User: A glutamate in a loop, set among leucines and other acidic residues, stands out at this site on a winged helix-turn-helix transcriptional regulator from an Acidimicrobiaceae bacterium.

The target sequence is: MSISTEPDISLVFADPLRREILDLLADEQLCTCHLVELTGAKQPTISHHLKVLKQFGIVESEAVGRNTYYRIVSSSLIDYANSLISLAKKASYSQKERLGCQ

The starting antibody Fv is: VH: QVQLVQSGGEVKKPGASVKVSCKASGYTFTKSFVSWVRQAPGQGLEWMGWIYPKNGHANYEQKFQGRVTMTTDTSTGTAYMELRSLTSDDTAVYYCARRQPGGGGPLALLNLGVWGQGTTVTVSS VL: DIQLTQSPDSLAVSLGERATINCKSSQSLFDEGNNKNRLAWYQQKPGQPPKLLIYWASTRESGVPDRFSGSGSGTDFTLTISSLQAEDVAVYYCQQSLTFRLTFGGGTKVDIK

The predicted pose of the binder on its target:
């Protein structure tokens, strides 16, 4: 049995501002300047969170004209959601068995 | 169905302040920016600013910087716009407005699909 | 700031005829990153708040009759009412949302001739 040592993608969602950035990116591609205006956070802070999201493969960027636009990589989120769903289904399907403790 | 219901009309003297309320119902208050737009008698529409209820962040049109404060009360689902140091030029109908519920992303917030009924503020000496 | 110039200031159109309203922006309203022209059209009848008709230059808001159509791109935009009805008497405004500092056009009053 192998044990995964990959970084835990769930930690990305612990930061409230990172979650807000993801909520804002859900339906539209946005540049750093859009996110600064929409959140009221300072540009270096937004840039840091976008870097983290990009490092985890949750967002990607594209240069369009003078600006860099960010978008969610939906497969990354779907893969994580499916892992949680699988866990929930395993618990739901198991019969309630209780082993005695010593 | 989303509705925006505003406070009643007010008569003010020059130099006073006015605070207009805008109560949202029928949808999640914190997920949508609220814009304030005014219209002087016989004139066009003038954007004043917006506020994002989730984090309280506001952006004001330059003309109103220093005179306007936009706030929200998320427990009641109400947005407020306070305009200070009133002059007769501030006589207008004041509207709150937001995006229609649904998709379109955060920049769609700037498409004002739901409007309050308007609050008439009259400034006379 | 982005300036919007509407023309004409007013027009009178016979029932059933075409009404055409123009909006010119001081700079392009095309959002390259999202492939959208960020211009909207509103209708305002006396004593009522504005009503959103068209967004993204040409997309009709739900419940808006087919006789309303928007067109144009970049700096030049048009609202067309293909067959004017009595209930279409109103003032029409364009609005840009390319920036977070929204601006409106000056309005175009449409009356029945």
């Amino acid at each position: 049995m192998s044990i995964s040592t990959e970084p835990d993608i769930s930690l990305v969602f612990a930061d409230p501002l990172r979650r807000e950035i993801l909520d804002l990116l859900a339906d539209e591609q946005l540049c750093t300047c859009h996110l600064v205006e929409l959140t009221g956070a300072k540009q270096p802070t937004i840039s840091h969170h976008l870097k983290v999201l990009k490092q985890f493969g949750i967002v990607e960027s594209e240069a369009v004209g003078r600006n860099t636009y960010y978008r969610i990589v939906s497969s990354s989120l779907i893969d994580y959601a499916n892992s949680l769903i699988s866990l929930a289904k395993k618990a739901s399907y198991s019969q309630k068995e209780r082993l005695g403790c010593q | 169905q989303v509705q925006l219901v505003q406070s009643g009309g007010e008569v003010k003297k020059p130099g006073a302040s006015v605070k207009v309320s805008c109560k949202a119902s029928g949808y999640t208050f914190t997920k949508s920016f609220v814009s304030w737009v005014r219209q002087a008698p016989g004139q066009g529409l003038e954007w004043m600013g917006w506020i994002y209820p989730k984090n309280g962040h506001a952006n004001y049109e330059q003309k109103f910087q220093g005179r306007v404060t936009m706030t929200t009360d998320t427990s009641t689902g109400t947005a407020y716009m306070e305009l200070r140091s009133l002059t007769s030029d501030d006589t207008a109908v004041y509207y709150c407005a937001r995006r229609q519920p649904g998709g379109g992303g955060p920049l769609a917030l700037l498409n004002l699909g739901v409007w309050g009924q308007g609050t008439t503020v009259t400034v006379s000496s | 700031d982005i300036q919007l110039t509407q023309s004409p200031d007013s027009l009178a159109v016979s029932l059933g005829e075409r009404a055409t309203i123009n909006c010119k922006s001081s700079q392009s309203l095309f959002d390259e990153g999202n492939n959208k022209n960020r211009l909207a059209w509103y209708q305002q009848k006396p004593g009522q708040p504005p009503k959103l008709l068209i967004y993204w230059a040409s997309t009709r808001e739900s419940g808006v009759p087919d006789r309303f159509s928007g067109s144009g791109s970049g700096t030049d935009f048009t609202l067309t009412i293909s067959s004017l009805q009595a209930e279409d008497v109103a003032v029409y405004y364009c609005q840009q949302s390319l920036t977070f500092r929204l601006t409106f056009g000056g309005g175009t009053k449409v009356d029945i001739k």

How do they meet?

Reply: That glutamate, target E28, forms a salt bridge with light-chain R38. Heavy-chain F33 and light-chain F100 rest on target L38, while CDR-H2 reaches target E20, D23 and T39. All structures and binding outcomes here are computed, not measured. Numbering is sequential along each chain, and each mutant is compared with the template, the best design so far.

User: Heavy-chain Y52 lies against target E20. Would you keep Y52→S or drop it?

Reply: Either way; predicted binding doesn't shift, so the template stays. Serine makes no lasting contact, suggesting that the ring contributes little in this design.

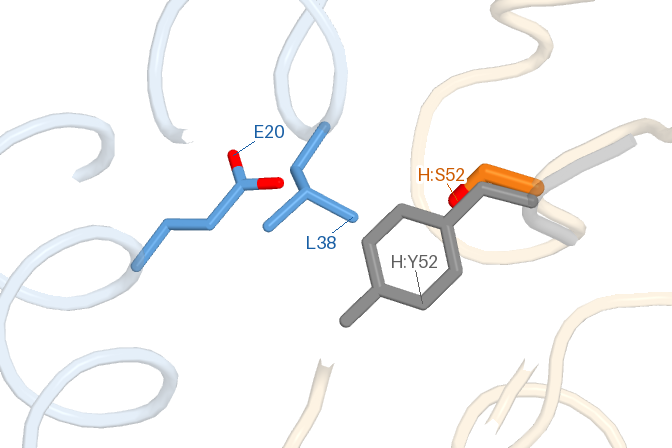
Heavy-chain Y52→S is shown with the old side chain gray, the new one orange, and target E20 and L38 blue. In every panel, a dashed line is a polar contact in that particular model; the description keeps to bonds found in a majority of the models.

User: Heavy-chain L107 touches target E28 and hydrogen-bonds to it through its backbone; light-chain F100 covers target H34, E37 and L38. Predict the consequence of L107→I with F100→W.

Reply: Probably weaker engagement. No reliable pose emerges, so contacts cannot show which change is responsible.

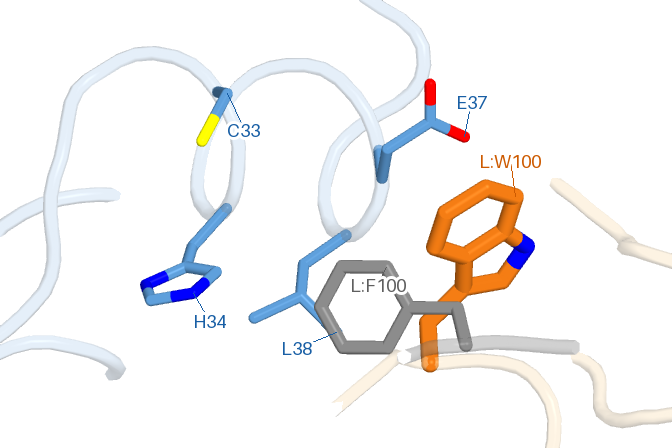
Light-chain F100→W is shown with target C33, H34, E37 and L38.

User: Light-chain D31 grazes target Y69. Describe the binding consequence of D31→E.

Reply: None, as predicted. The longer glutamate packs against target Y69 and hydrogen-bonds to it. Heavy-chain H57 gains a hydrogen bond to the target backbone while heavy-chain N55 loses one, so the rearrangement may roughly balance.

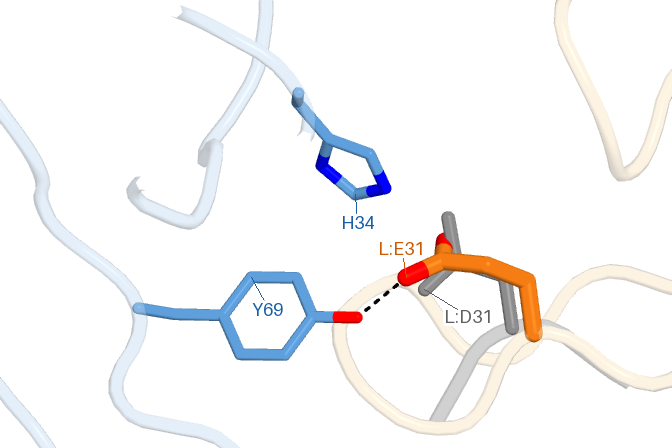
Light-chain D31→E appears beside target H34 and Y69.

User: Heavy-chain K31 has no stable target contact. Is it true that K31→Q would leave binding unaffected?

Reply: No, predicted binding rises, and this mutant becomes the template. Glutamine makes no stable contact either, but the backbone of heavy-chain L109 gains a hydrogen bond to target E28. The benefit may be indirect, through how CDR-H3 settles.

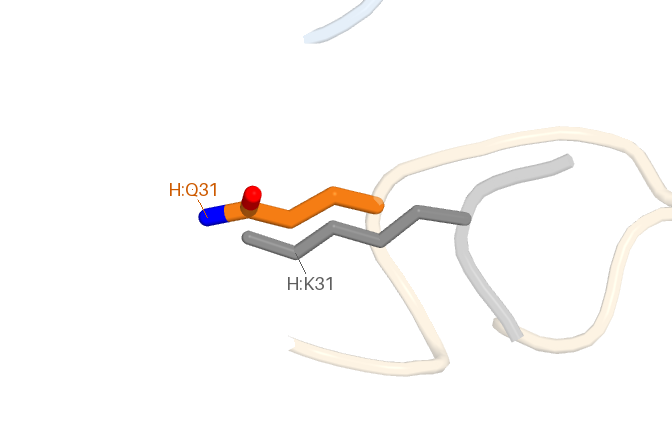
Heavy-chain K31→Q is shown with no target residue near enough to draw.

User: Heavy-chain P106 brushes target D27. Light-chain E32 skims target V64 and G65, light-chain N34 hydrogen-bonds to target Q29's backbone, and light-chain R38 pairs with target E28. Do P106→D, E32→R, N34→T and R38→G together give better affinity than the template has?

Reply: No, far poorer predicted affinity, without a dependable pose. Glycine cannot keep the salt bridge, and aspartate may be repelled by target D27, but neither effect is isolated.

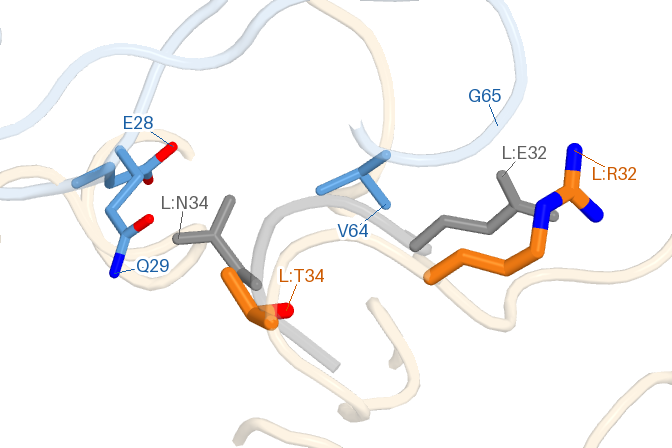
Light-chain E32→R and N34→T are laid onto the earlier design's pose beside target E28, Q29, V64 and G65.

User: Heavy-chain N55 hydrogen-bonds to target E20 and the T39 backbone; light-chain G33 just reaches target Q29, V64 and Y69. Would you keep N55→R with G33→A?

Reply: Keep it; modelled binding improves, making this the template. Arginine forms a salt bridge with target E20, retains the backbone bond and lies along target L17 and T39. Alanine packs against target V64 and Y69, and its backbone hydrogen-bonds to target Q29. Charge pairing and added nonpolar contact could both help.

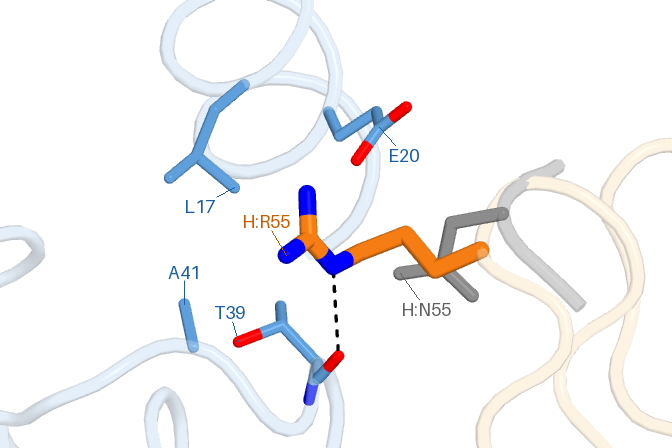
Heavy-chain N55→R is shown among target L17, E20, T39 and A41.

User: Heavy-chain L109 rests on target L24 and E28, with a hydrogen bond from its backbone to E28. Predict the consequence of L109→I.

Reply: Probably no change in engagement, and the template stands. Isoleucine keeps those contacts, so either nonpolar shape seems to fit.

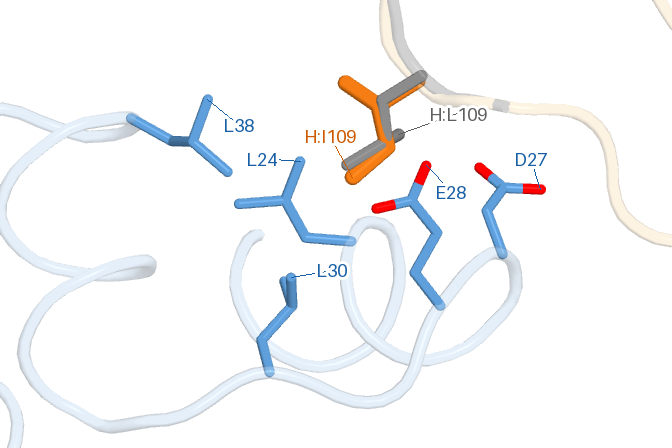
Heavy-chain L109→I appears with target L24, D27, E28, L30 and L38.

User: Light-chain D31 now has no persistent target contact. What follows from D31→S?

Reply: Decline, and a large one in the prediction. Serine also lacks contact, but heavy-chain P106 and L107 lose their hold on target D27, and light-chain E32 leaves target V64. Since glutamate is tolerated in the earlier mutant, an acidic side chain here may help position the loops.

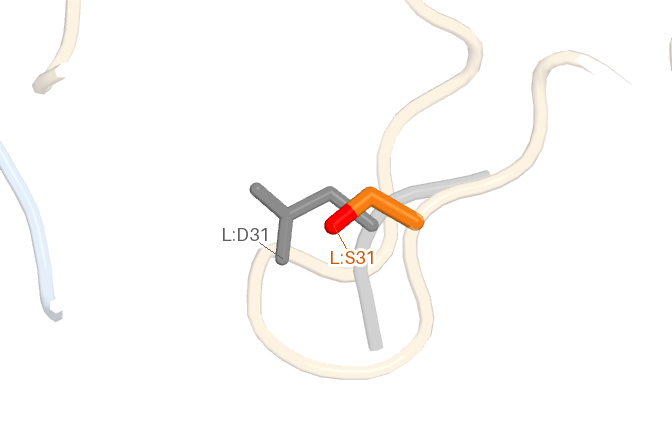
Light-chain D31→S is shown with no target residue within drawing range.

User: Heavy-chain F33 touches target L24 and L38; light-chain F100 touches target L30, H34 and L38. Is it true that F33→I with F100→N would leave binding unaffected?

Reply: No, computed binding drops steeply, and the pose becomes uncertain. Removing both rings plausibly uncovers the target's leucine patch, though their shares cannot be separated.

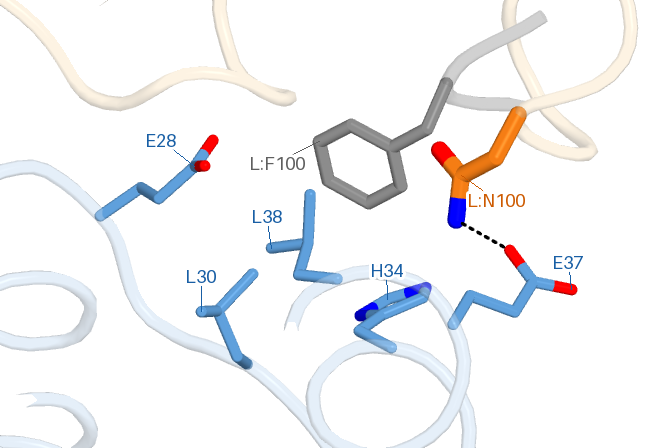
Light-chain F100→N is shown with target E28, L30, H34, E37 and L38.

User: Heavy-chain K54 touches target E20 and pairs with target D23, while heavy-chain L107's backbone bonds to target D27. Heavy-chain L109 and light-chain F100 sit on the leucine patch. Do K54→S, L107→G, L109→I and F100→L give better affinity?

Reply: No, about equal predicted affinity, so none is adopted. Salt bridges to target D23 and E20 disappear, as does the bond to D27. Isoleucine adds target L30, and leucine covers target H34, E37 and L38, so nonpolar packing may compensate.

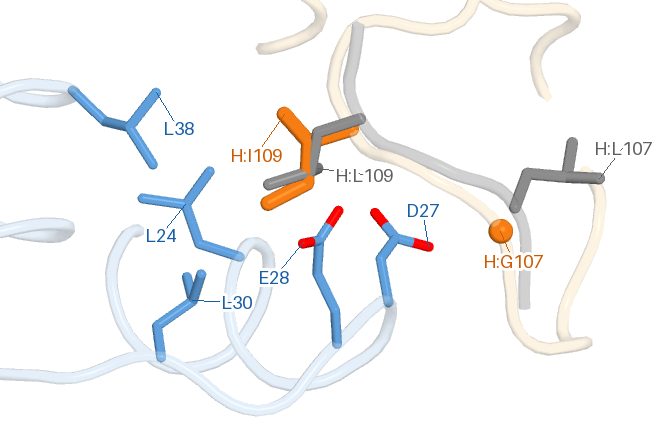
Heavy-chain L109→I and L107→G appear beside target L24, D27, E28 and L30.

User: Heavy-chain P53 and light-chain L98 lack stable contacts; heavy-chain K54 still meets target E20 and D23, and heavy-chain L109 meets target L24 and E28. Would you keep the combination of P53→F, K54→S, L109→I and L98→Y?

Reply: Keep it; predicted binding improves, and all four enter the template. Serine hydrogen-bonds to target E20 and isoleucine adds target L30, while neither new ring makes steady contact. K54→S and L109→I also occur in the previous, neutral mutant, so the rings may help by shaping loops, but no change earns sole credit.

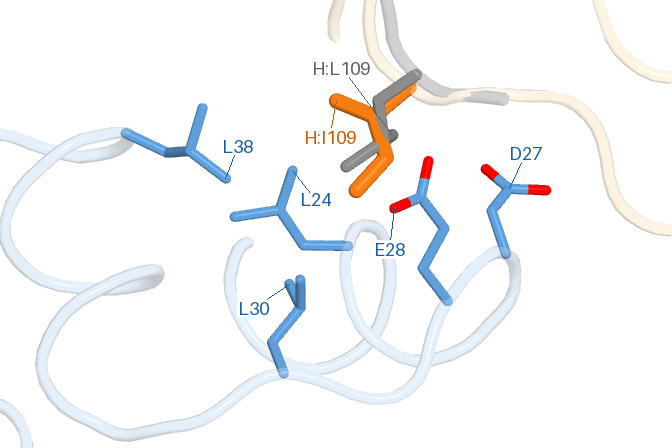
Heavy-chain L109→I is shown against target L24, D27, E28, L30 and L38.

User: Heavy-chain G103 and N111 have no regular contact with the target. Predict the consequence of G103→D with N111→L.

Reply: Probably no change in engagement, so the template stays. Neither replacement gains a contact, which likely explains the tolerance.

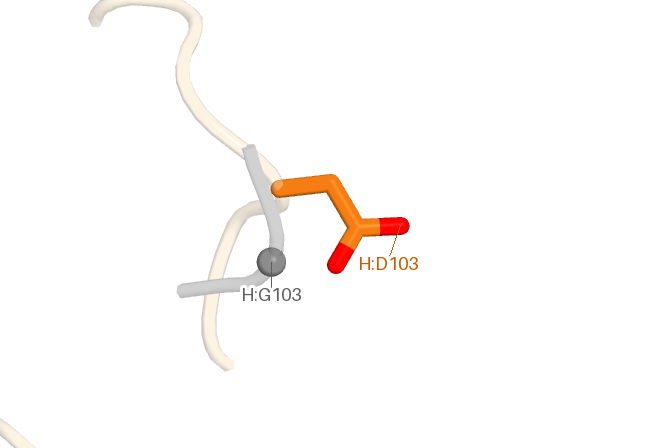
Heavy-chain G103→D appears with no target residue close enough to draw.

User: Heavy-chain Y52 now leans on target E20 and T39, and heavy-chain L107's backbone bonds to target D27. Describe Y52→W with L107→W.

Reply: Decline, as modelled. Heavy-chain W52 additionally reaches target L24 and L38, but W107 only grazes target D27 and E28, and heavy-chain S54 loses its bond to target E20. The lost hydrogen bonds may outweigh the extra packing.

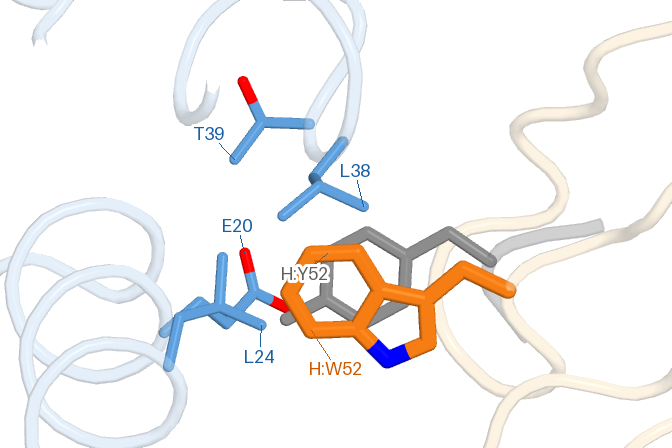
Heavy-chain Y52→W is shown with target E20, L24, L38 and T39.

User: Heavy-chain S32 and G103 make no lasting target contact. Is it true that S32→Y with G103→D would leave binding unaffected?

Reply: Yes, essentially unaffected in the prediction, and neither is carried forward. Both new side chains apparently remain outside the interface.

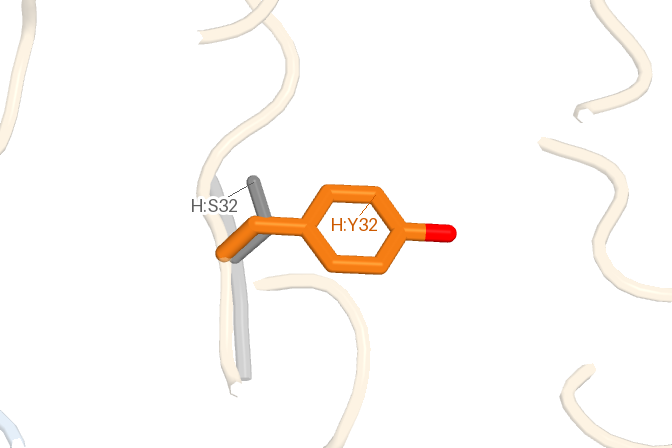
Heavy-chain S32→Y is shown without any target residue in drawing range.

User: Heavy-chain Y52 touches target E20 and T39, and heavy-chain I109 holds target L24, E28 and L30. Light-chain T99 skims target E37, while light-chain F100 covers target H34, E37 and L38. Do Y52→H, I109→Q, T99→F and F100→Y give better affinity?

Reply: No, far poorer computed affinity. Histidine hydrogen-bonds to target E20 and tyrosine still packs, but glutamine and the new phenylalanine make no stable contact. Heavy-chain R99 also loses its salt bridge with target D27. Polar glutamine probably suits the leucine patch poorly, though the other changes may contribute.

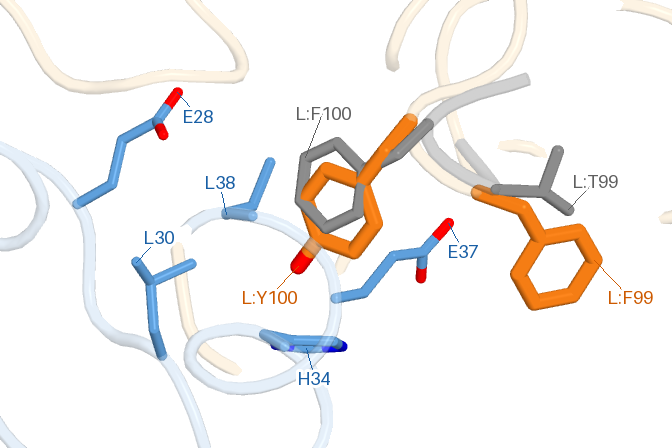
Light-chain F100→Y and T99→F appear with target L30, H34, E37 and L38.

User: On the heavy chain, Y52 rests on target E20 and T39, N59 brushes target E37, and R99 and L107 both bond to target D27. Would you keep Y52→R, N59→Y, R99→N and L107→I together?

Reply: Drop them; predicted binding suffers. Arginine pairs with target E20, but tyrosine only brushes target E37, and asparagine and isoleucine scarcely reach target D27. The new salt bridge seemingly fails to repay that loosened grip.

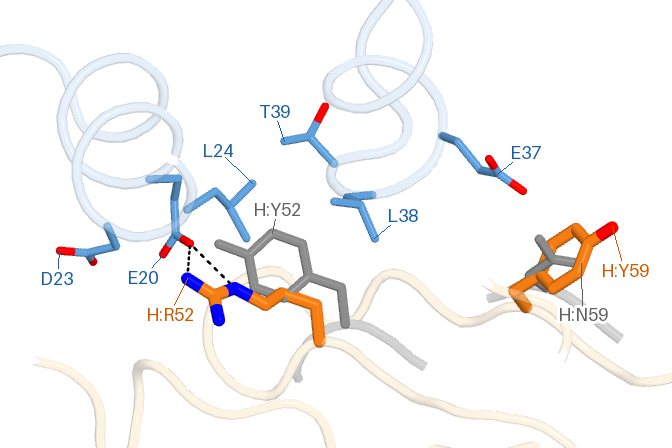
Heavy-chain Y52→R and N59→Y are shown with target E20, D23, E37 and T39.

User: Light-chain N34 touches target E28 and bonds to target Q29's backbone, and light-chain R38 pairs with target E28. Heavy-chain Y52 and light-chain F100 sit as before, by target E20 and H34 respectively. Predict the consequence of Y52→K, N34→K, R38→K and F100→I.

Reply: Probably much weaker engagement. Each lysine forms a salt bridge, with target E20 or E28, yet isoleucine misses target H34, and heavy-chain S54, R55 and P106 each lose contact of some kind. Matching charge apparently cannot replace a close fit.

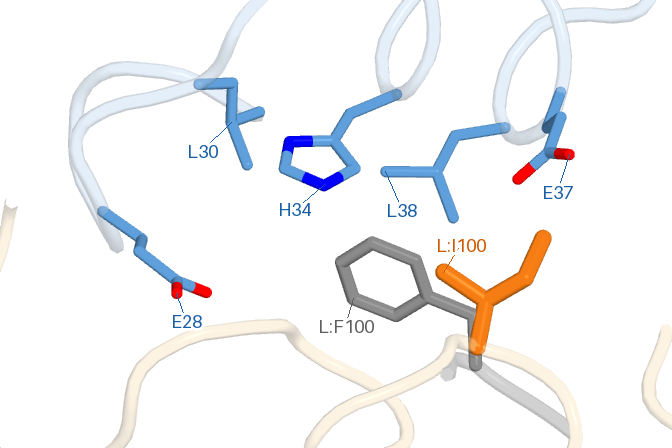
Light-chain F100→I appears beside target E28, L30, H34, E37 and L38.

User: With heavy-chain Y52 on target E20 and T39, and light-chain N34 on target E28 and Q29, describe Y52→I with N34→G.

Reply: Decline, predicted to be large, with no trustworthy pose. Glycine removes the side chain that meets target Q29 and may loosen CDR-L1, but the isoleucine could also matter.

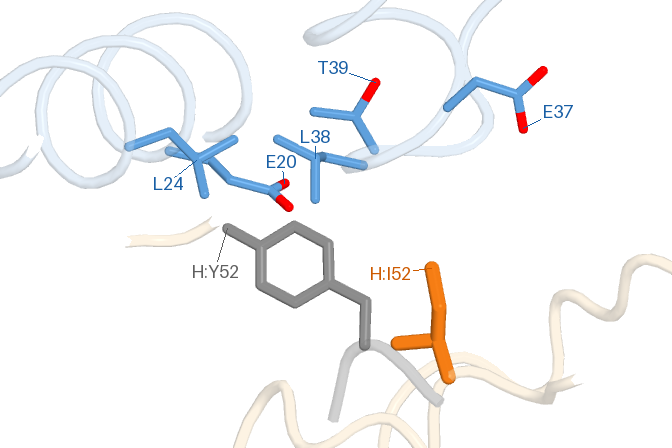
Heavy-chain Y52→I is shown with target E20, L24, E37, L38 and T39.

User: Which design comes out best overall?

Reply: The template carrying heavy-chain K31→Q, P53→F, K54→S, N55→R and L109→I, with light-chain G33→A and L98→Y. It is predicted to bind far better than the start, with a confidently modelled interface.

Its sequence is: VH: QVQLVQSGGEVKKPGASVKVSCKASGYTFTQSFVSWVRQAPGQGLEWMGWIYFSRGHANYEQKFQGRVTMTTDTSTGTAYMELRSLTSDDTAVYYCARRQPGGGGPLAILNLGVWGQGTTVTVSS VL: DIQLTQSPDSLAVSLGERATINCKSSQSLFDEANNKNRLAWYQQKPGQPPKLLIYWASTRESGVPDRFSGSGSGTDFTLTISSLQAEDVAVYYCQQSYTFRLTFGGGTKVDIK

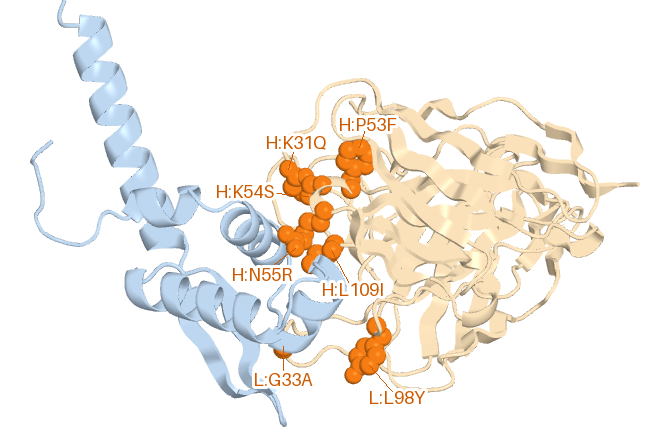
The final complex shows the target pale blue, the binder pale orange, and side chains that differ from the start as orange spheres.

User: What does this target want from a binder?

Reply: The predictions favor a nonpolar center ringed by well-placed partners for the target's acids. Heavy-chain F33, W50 and I109 and light-chain F100 cover target L24, L30, H34 and L38. Leucine or isoleucine serves at heavy-chain 109, and leucine is tolerated at light-chain 100 in one combination.

Around that center, the predictions favor arginines: heavy-chain R55 for target E20, heavy-chain R99 for target D27, and light-chain R38 for target E28. Heavy-chain S54 and H57, light-chain N34 and the CDR-H3 backbone supply hydrogen bonds, while small light-chain A33 fits against target V64 and Y69. Light-chain 31 is best left acidic, despite lying near target E28.

Avoid putting polar side chains in place of the nonpolar center, replacing light-chain N34 or R38, or adding bulk and charge at the expense of existing hydrogen bonds. Those cautions come from combined changes, so the blame at any single position remains uncertain.